User: How does a nanobody grip a surface where charged side chains, which prefer water, sit beside hydrophobic ones, which prefer burial? The target is a plasmid stabilization protein from Rhodobacterales.

Target sequence: MAQRLIWSDRALDDLEEIVSYIEKDSPLYARNVARKMFARAEALIGQPGQGRCVPEYDGDKDVREVFVHRWRLIYAVYPDHIRIAAVIHGARLMENVKPL

Starting nanobody: QVQLQESGGGLVQAGGSLRLSCTTSGFTSRDHQLSWFRQAPGEEREFVGEIFWKLGVTRYADSVKGRFTISRDNAKNTFYLQMNSLKTEDTAVYYCARPKPGSLGQTNAEYFDPWGQGTQVTVSS

This is the structural model for those sequences.
Amino acid sequence: MAQRLIWSDRALDDLEEIVSYIEKDSPLYARNVARKMFARAEALIGQPGQGRCVPEYDGDKDVREVFVHRWRLIYAVYPDHIRIAAVIHGARLMENVKPL
Amino acid sequence: QVQLQESGGGLVQAGGSLRLSCTTSGFTSRDHQLSWFRQAPGEEREFVGEIFWKLGVTRYADSVKGRFTISRDNAKNTFYLQMNSLKTEDTAVYYCARPKPGSLGQTNAEYFDPWGQGTQVTVSS
Repeated sequence: MAQRLIWSDRALDDLEEIVSYIEKDSPLYARNVARKMFARAEALIGQPGQGRCVPEYDGDKDVREVFVHRWRLIYAVYPDHIRIAAVIHGARLMENVKPL
Repeated sequence: QVQLQESGGGLVQAGGSLRLSCTTSGFTSRDHQLSWFRQAPGEEREFVGEIFWKLGVTRYADSVKGRFTISRDNAKNTFYLQMNSLKTEDTAVYYCARPKPGSLGQTNAEYFDPWGQGTQVTVSS
């Protein structure tokens, strides 16, 4: 079954905040980060196991991460889709990310 | 609530260009994406492309990539579909649509609501 990719509202809000912050000083870099985030997420289709399991997650869902620069792209794997759950700075923990 | 209205359709010769508009109202800070679809007679609605305007990201169906461009005006309430190098197979009713809550990034028409009323594009050979 082909997997589909879904962005949560939280993940797009996270990415928009990151892009807005960078854009103040570096508009070209901000756009590059946005494009890389989407490209990295698309690369998960068909290969959702490439990310490592999120080490601080102790629930029963398949929650993984990949990195874009210093940001964690956090995603959950379901039988028929991948859900991008959050984009957080690499120094931060996955606290308060709503269950997927 | 959210309302969408397409305009700019018409008759154009193959190889020509046409720009469609989608005027929106009722979008909020929770809206991230606007998508374009088309429907030829006897066919299902087919994804054409999408814009995540706050991020500056656009994506397109393979059948239109390189020929169609999606943009948004600086006034923030109108989205455009610029169609270049038109082919007879581009003949269709064109729609703009917003994804349902929780359906961001989907390309299947069932995940979208509301829709505009559509605008006819006819490409003659």

Advisor: It has to cover nonpolar surface without leaving buried charges unpaired. Here the binder's CDR1 and CDR2 loops face target helices, while CDR3 lies along a target strand. Every structure and binding effect described here is a computational prediction, not a measurement.

Each mutant is compared with the template, meaning the best design so far. Numbering is sequential along each chain and follows no antibody scheme.

User: What does H32R do in CDR1?

Advisor: It is predicted to boost binding. Histidine rests against target L12 and hydrogen bonds to E16. Arginine keeps the L12 contact and forms salt bridges with target D9, D13 and E16. Its long, positive side chain seems to suit this acidic stretch well enough to offset losses elsewhere: binder F52 leaves target L12, binder K54 loses its salt bridge to target E16, and binder Q106 its hydrogen bond to target R4. This mutant becomes the template.

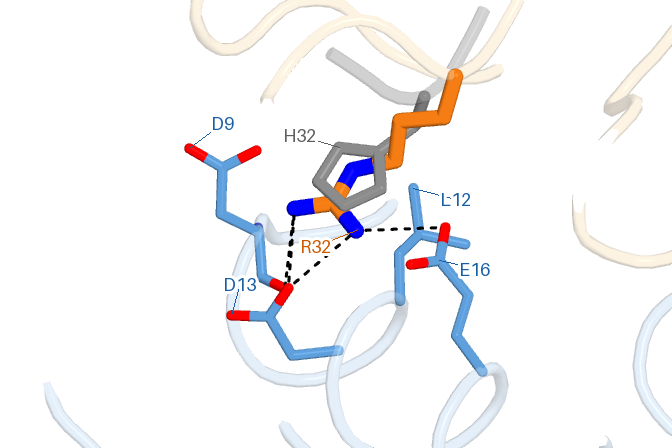
H32R beside target D9, L12, D13 and E16, with the old side chain gray, the new one orange and target residues blue. In every panel, a dashed line is a polar contact in that particular model; a bond that most other predictions lack is treated as absent in the text.

User: And L55D, in CDR2?

Advisor: That is a large predicted loss. Leucine nestles against target L15, E16, V19 and F38, whereas the mutant cannot be placed reliably on the target. Aspartate probably fits poorly because it brings a negative charge to a mostly hydrophobic patch with an acidic neighbor.

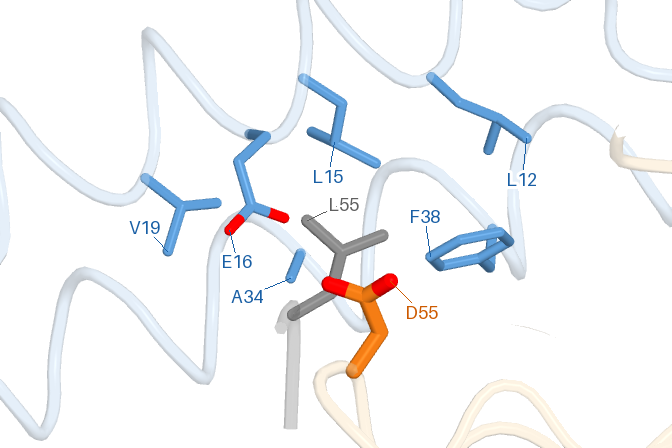
L55D with target L15, E16, V19 and F38 among the surrounding residues.

User: How does R30K fare in CDR1?

Advisor: The prediction hardly moves. Arginine forms salt bridges with target D9 and D13, while lysine, though also positive, makes no lasting contact. Those bridges may be dispensable because binder R32 already engages the same residues. The template keeps R30.

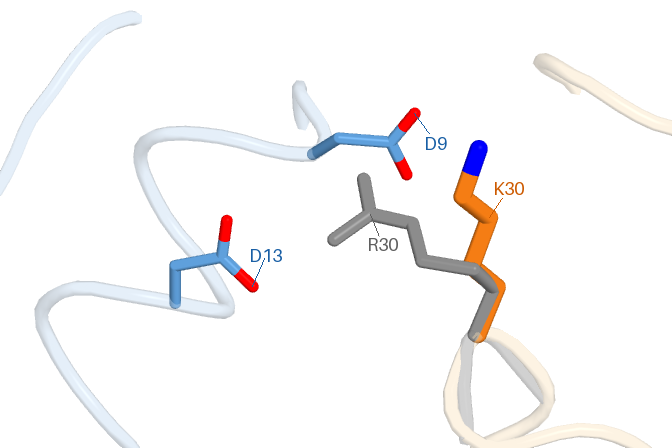
R30K near target D9 and D13.

User: What about L55S?

Advisor: This mutant is far less likely to bind, by the model, and has no dependable bound arrangement. Serine is uncharged, so repulsion cannot be the whole story at this position. It is probably too small and polar to replace leucine against target L15, V19 and F38.

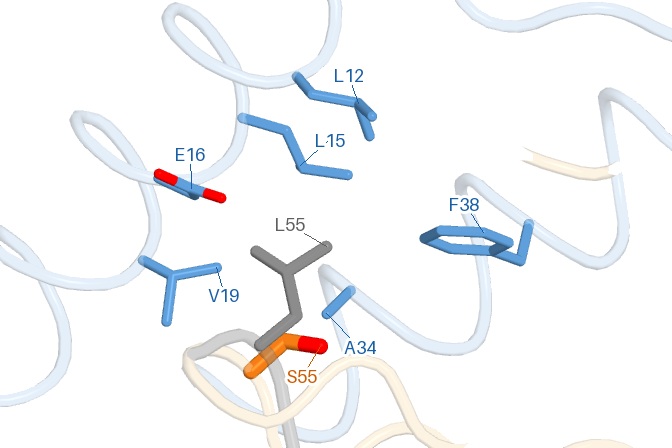
L55S overlaid on the template's pose, near target L15, V19 and F38.

User: What happens with R30H?

Advisor: It comes out level in the prediction. Like lysine, histidine gives up the salt bridges to target D9 and D13 and finds no stable partner, again suggesting that this position contributes little.

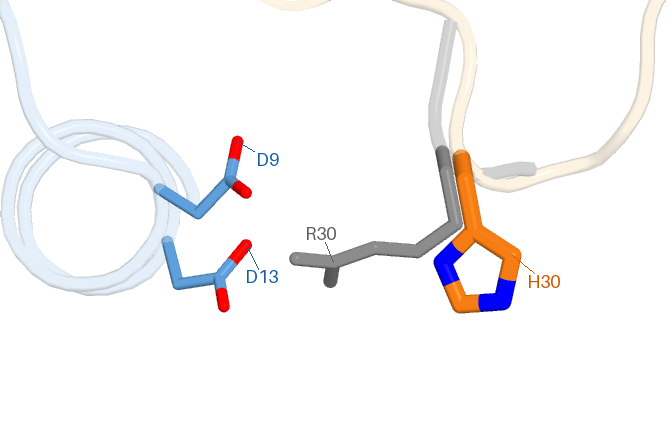
R30H alongside target D9 and D13.

User: And L55K?

Advisor: It is predicted to diminish binding sharply. No trustworthy placement emerges, so new contacts cannot be read. Lysine has a long hydrocarbon stem but a charged tip, and length alone apparently cannot replace leucine's branched, nonpolar surface against target L15, V19 and F38. Binder L55 stays.

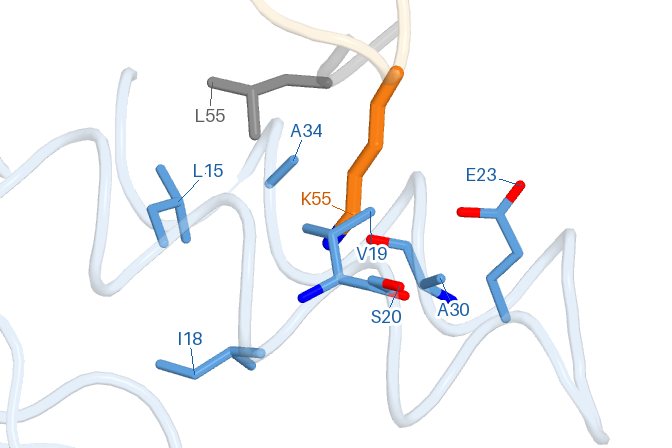
L55K overlaid on the template's pose, near target L15, I18, V19 and E23.

User: What does G102V do in CDR3?

Advisor: Predicted binding is about the same. Glycine only grazes target I6, while valine touches target L12 and makes a backbone hydrogen bond with W7. Binder L104 gives up those very interactions and shifts to target L5 and F38, and binder V57 loses target A34. This looks like an exchange of contacts with no net benefit, and glycine stays.

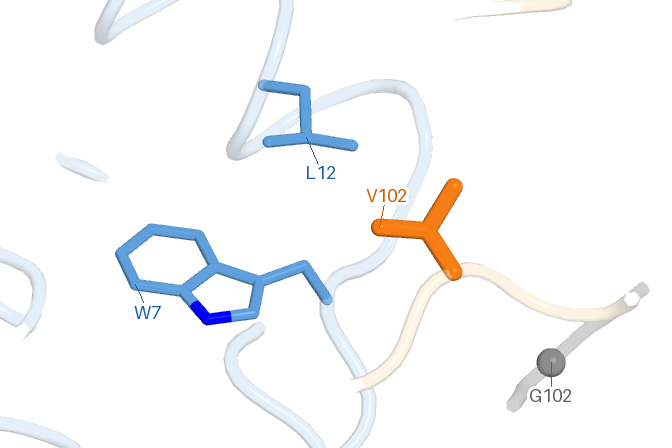
G102V with target W7 and L12, the old binder superimposed on the new pose.

User: How about V57W, in CDR2?

Advisor: It comes out behind in the prediction. Valine sits against target A34 and F38. Tryptophan keeps F38 but trades A34 for R35. The bulky ring may be unable to settle where valine does, so more hydrophobic surface is not automatically useful.

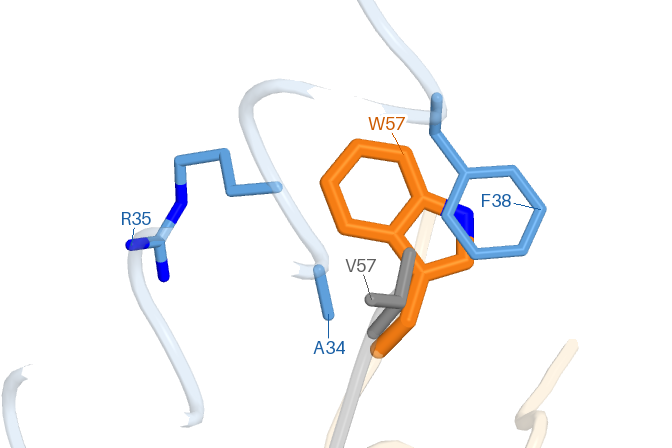
V57W beside target A34, R35 and F38.

User: What is the effect of R32T?

Advisor: A large predicted loss. The salt bridges to target D9, D13 and E16 vanish along with the L12 contact, and threonine merely brushes E16. Binder L104 also loses its backbone hydrogen bond with target W7. Together with the histidine comparison, this suggests that position 32 needs reach and positive charge.

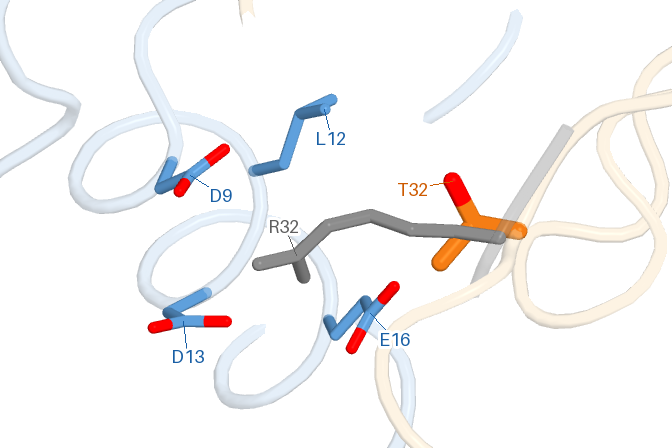
R32T facing target D9, L12, D13 and E16.

User: And V57T?

Advisor: By the model, this mutant is less likely to bind. Threonine contacts target R31 in place of A34 and F38, and the backbone bond between binder L104 and target W7 disappears. Threonine is about valine's size but swaps a methyl for a hydroxyl, so nonpolar character seems to matter as well as size. Valine stays.

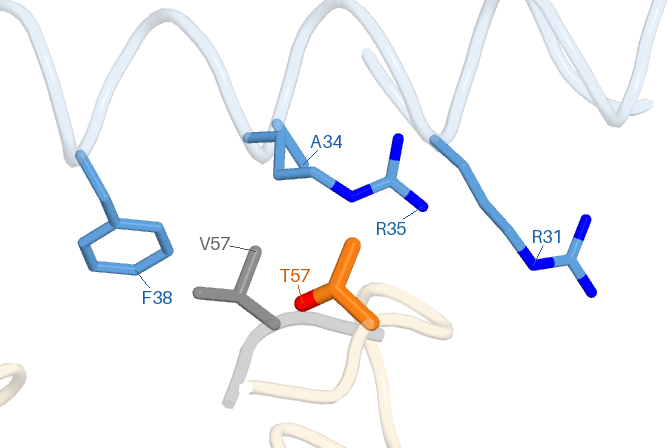
V57T near target R31, A34, R35 and F38.

User: What about K54N, also in CDR2?

Advisor: It makes little difference to the prediction. Both side chains lie against target E16. Lysine has no salt bridge there in the template, which may be why its charge is not missed. The mutation is not carried forward.

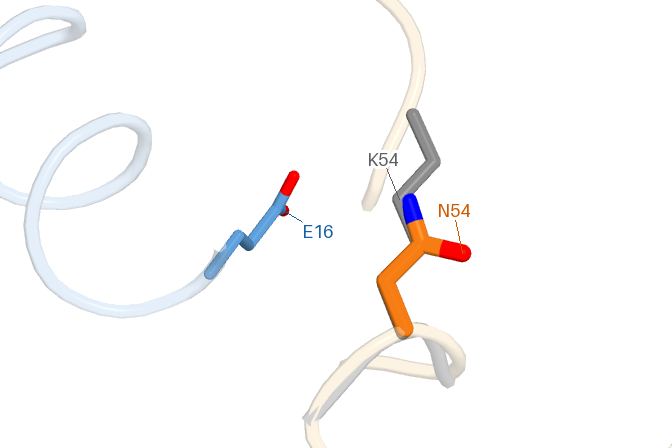
K54N next to target E16.

User: How does F52T fare in the same loop?

Advisor: It is predicted to diminish binding. Phenylalanine presses against target F38, which threonine scarcely reaches, and binder L104 again loses its backbone bond with target W7. Removing the ring probably leaves this hydrophobic surface less well covered.

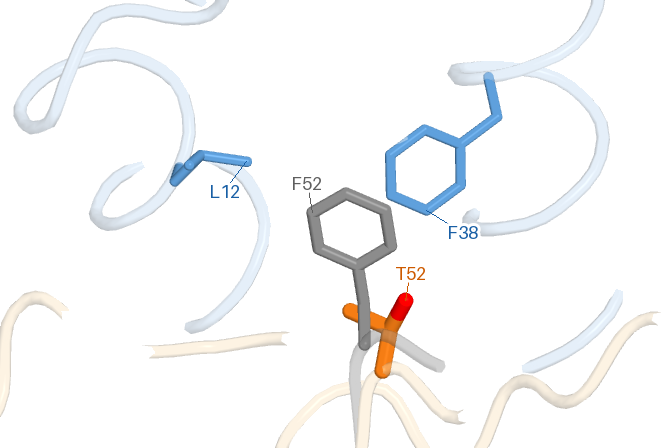
F52T with target L12 and F38.

User: And R30S?

Advisor: Neither a predicted gain nor a loss. Serine has no persistent contact to replace arginine's salt bridges with target D9 and D13. Since lysine, histidine and serine all do about as well as arginine, an attractive-looking salt bridge can evidently add little. The template is unchanged.

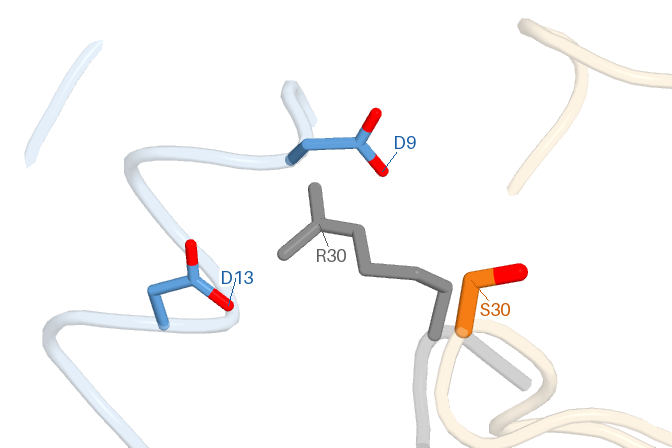
R30S shown with target D9 and D13.

User: What does Q106S do in CDR3?

Advisor: It comes out ahead in the prediction. Glutamine lies against R4 and I6 on the target strand, while serine only skims target L5. The contacts do not explain the result, though a smaller side chain might let the loop settle more easily. Q106S joins H32R in the template.

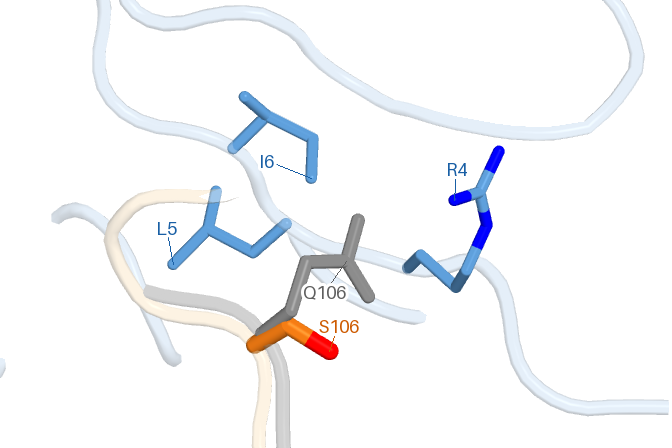
Q106S beside target R4, L5 and I6.

User: What happens with F52Y?

Advisor: The result is a predicted loss. Tyrosine still meets target F38, but binder L104 no longer rests against target W7. The added hydroxyl may be awkward on this nonpolar surface. With threonine also behind, position 52 seems to prefer a plain hydrophobic ring, and phenylalanine stays.

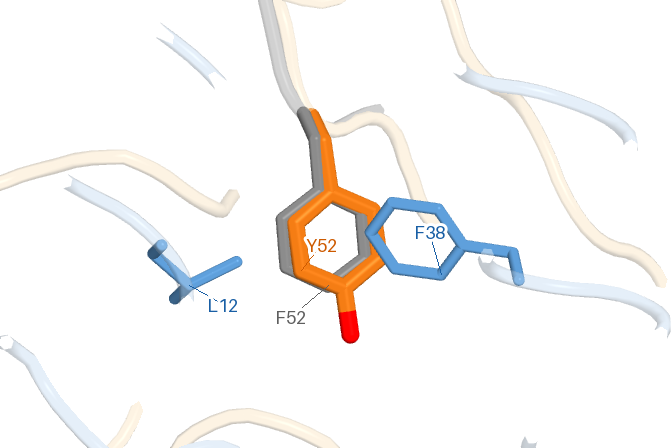
F52Y near target L12 and F38.

User: And R59N, in CDR2?

Advisor: The mutant is about as likely to bind as the template, by the model. Arginine's salt bridge to target E42 goes, and asparagine only grazes target F38. Binder R32 loses a hydrogen bond to the backbone of target D9. Meanwhile, binder F52 regains target L12 and binder L55 adds a backbone hydrogen bond to target R31. These shifts may cancel out, and R59 stays.

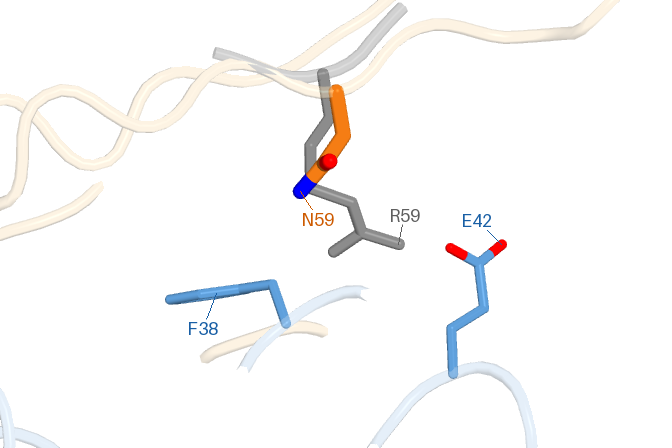
R59N with target F38 and E42.

User: How about L104Y, in CDR3?

Advisor: That is a predicted gain. Tyrosine preserves leucine's backbone bond with target W7 and its contacts with W7 and L12. It also reaches target S8 and D9, hydrogen bonding to D9. Nearby, binder S103 meets target I6 and binder N108 meets target R4. A ring with a polar tip plausibly suits this border between hydrophobic and acidic surface. L104Y enters the template.

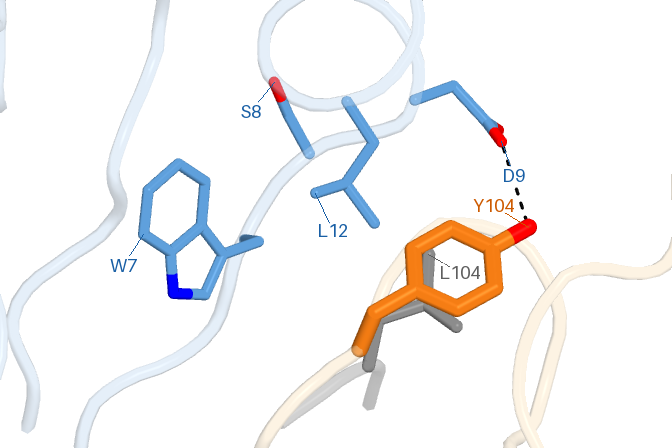
L104Y beside target W7, S8, D9 and L12.

User: What does G102N do?

Advisor: It leaves predicted binding essentially unchanged. Glycine makes only glancing contacts, whereas asparagine lies against target S8 and D9, hydrogen bonds to the D9 backbone and gains a backbone hydrogen bond to target R83. Binder S103, however, loses target I6. New hydrogen bonds may only repay the cost of pulling polar groups out of water. Glycine stays.

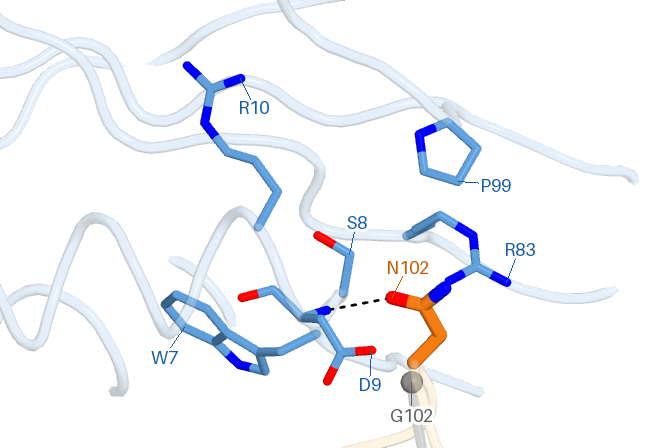
G102N with neighbors including target W7, S8, D9 and R83.

User: Which design ranks best overall?

Advisor: The one carrying H32R, L104Y and Q106S. It comes out far ahead of the start in the prediction, with a confidently modelled interface.

Final sequence: QVQLQESGGGLVQAGGSLRLSCTTSGFTSRDRQLSWFRQAPGEEREFVGEIFWKLGVTRYADSVKGRFTISRDNAKNTFYLQMNSLKTEDTAVYYCARPKPGSYGSTNAEYFDPWGQGTQVTVSS

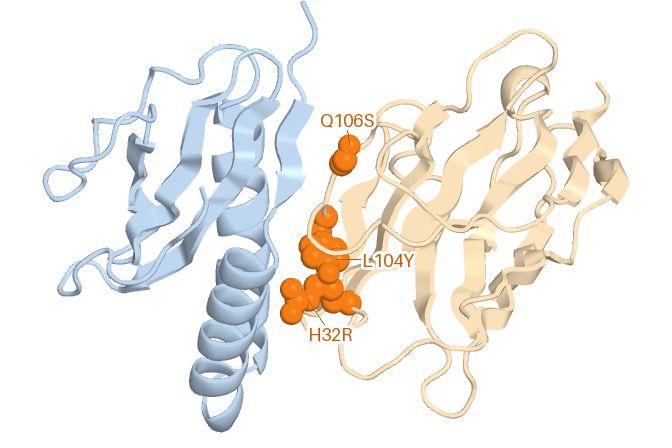
The whole final complex, with the target pale blue, the binder pale orange and side chains that differ from the start as orange spheres.

User: So what does this target want from a binder?

Advisor: The predictions favor a long, positive side chain at binder position 32, where arginine meets target D9, D13 and E16, and a hydrophobic one at 55, where leucine covers target L15, V19 and F38. These positions show the largest predicted losses when replaced. Around target F38, the predictions also prefer phenylalanine at binder position 52 and compact, nonpolar valine at 57.

In CDR3, they favor tyrosine at 104, pairing with the backbone of target W7 while reaching D9, and serine over glutamine at 106, for unclear reasons. Binder positions 30, 54, 59 and 102 tolerate the substitutions tried, even when contacts come or go.

The predictions argue most strongly against charged or small polar residues at binder position 55 and a short, neutral one at 32. They also disfavor extra bulk or polarity at 57, and removing the ring or adding a hydroxyl to it at 52.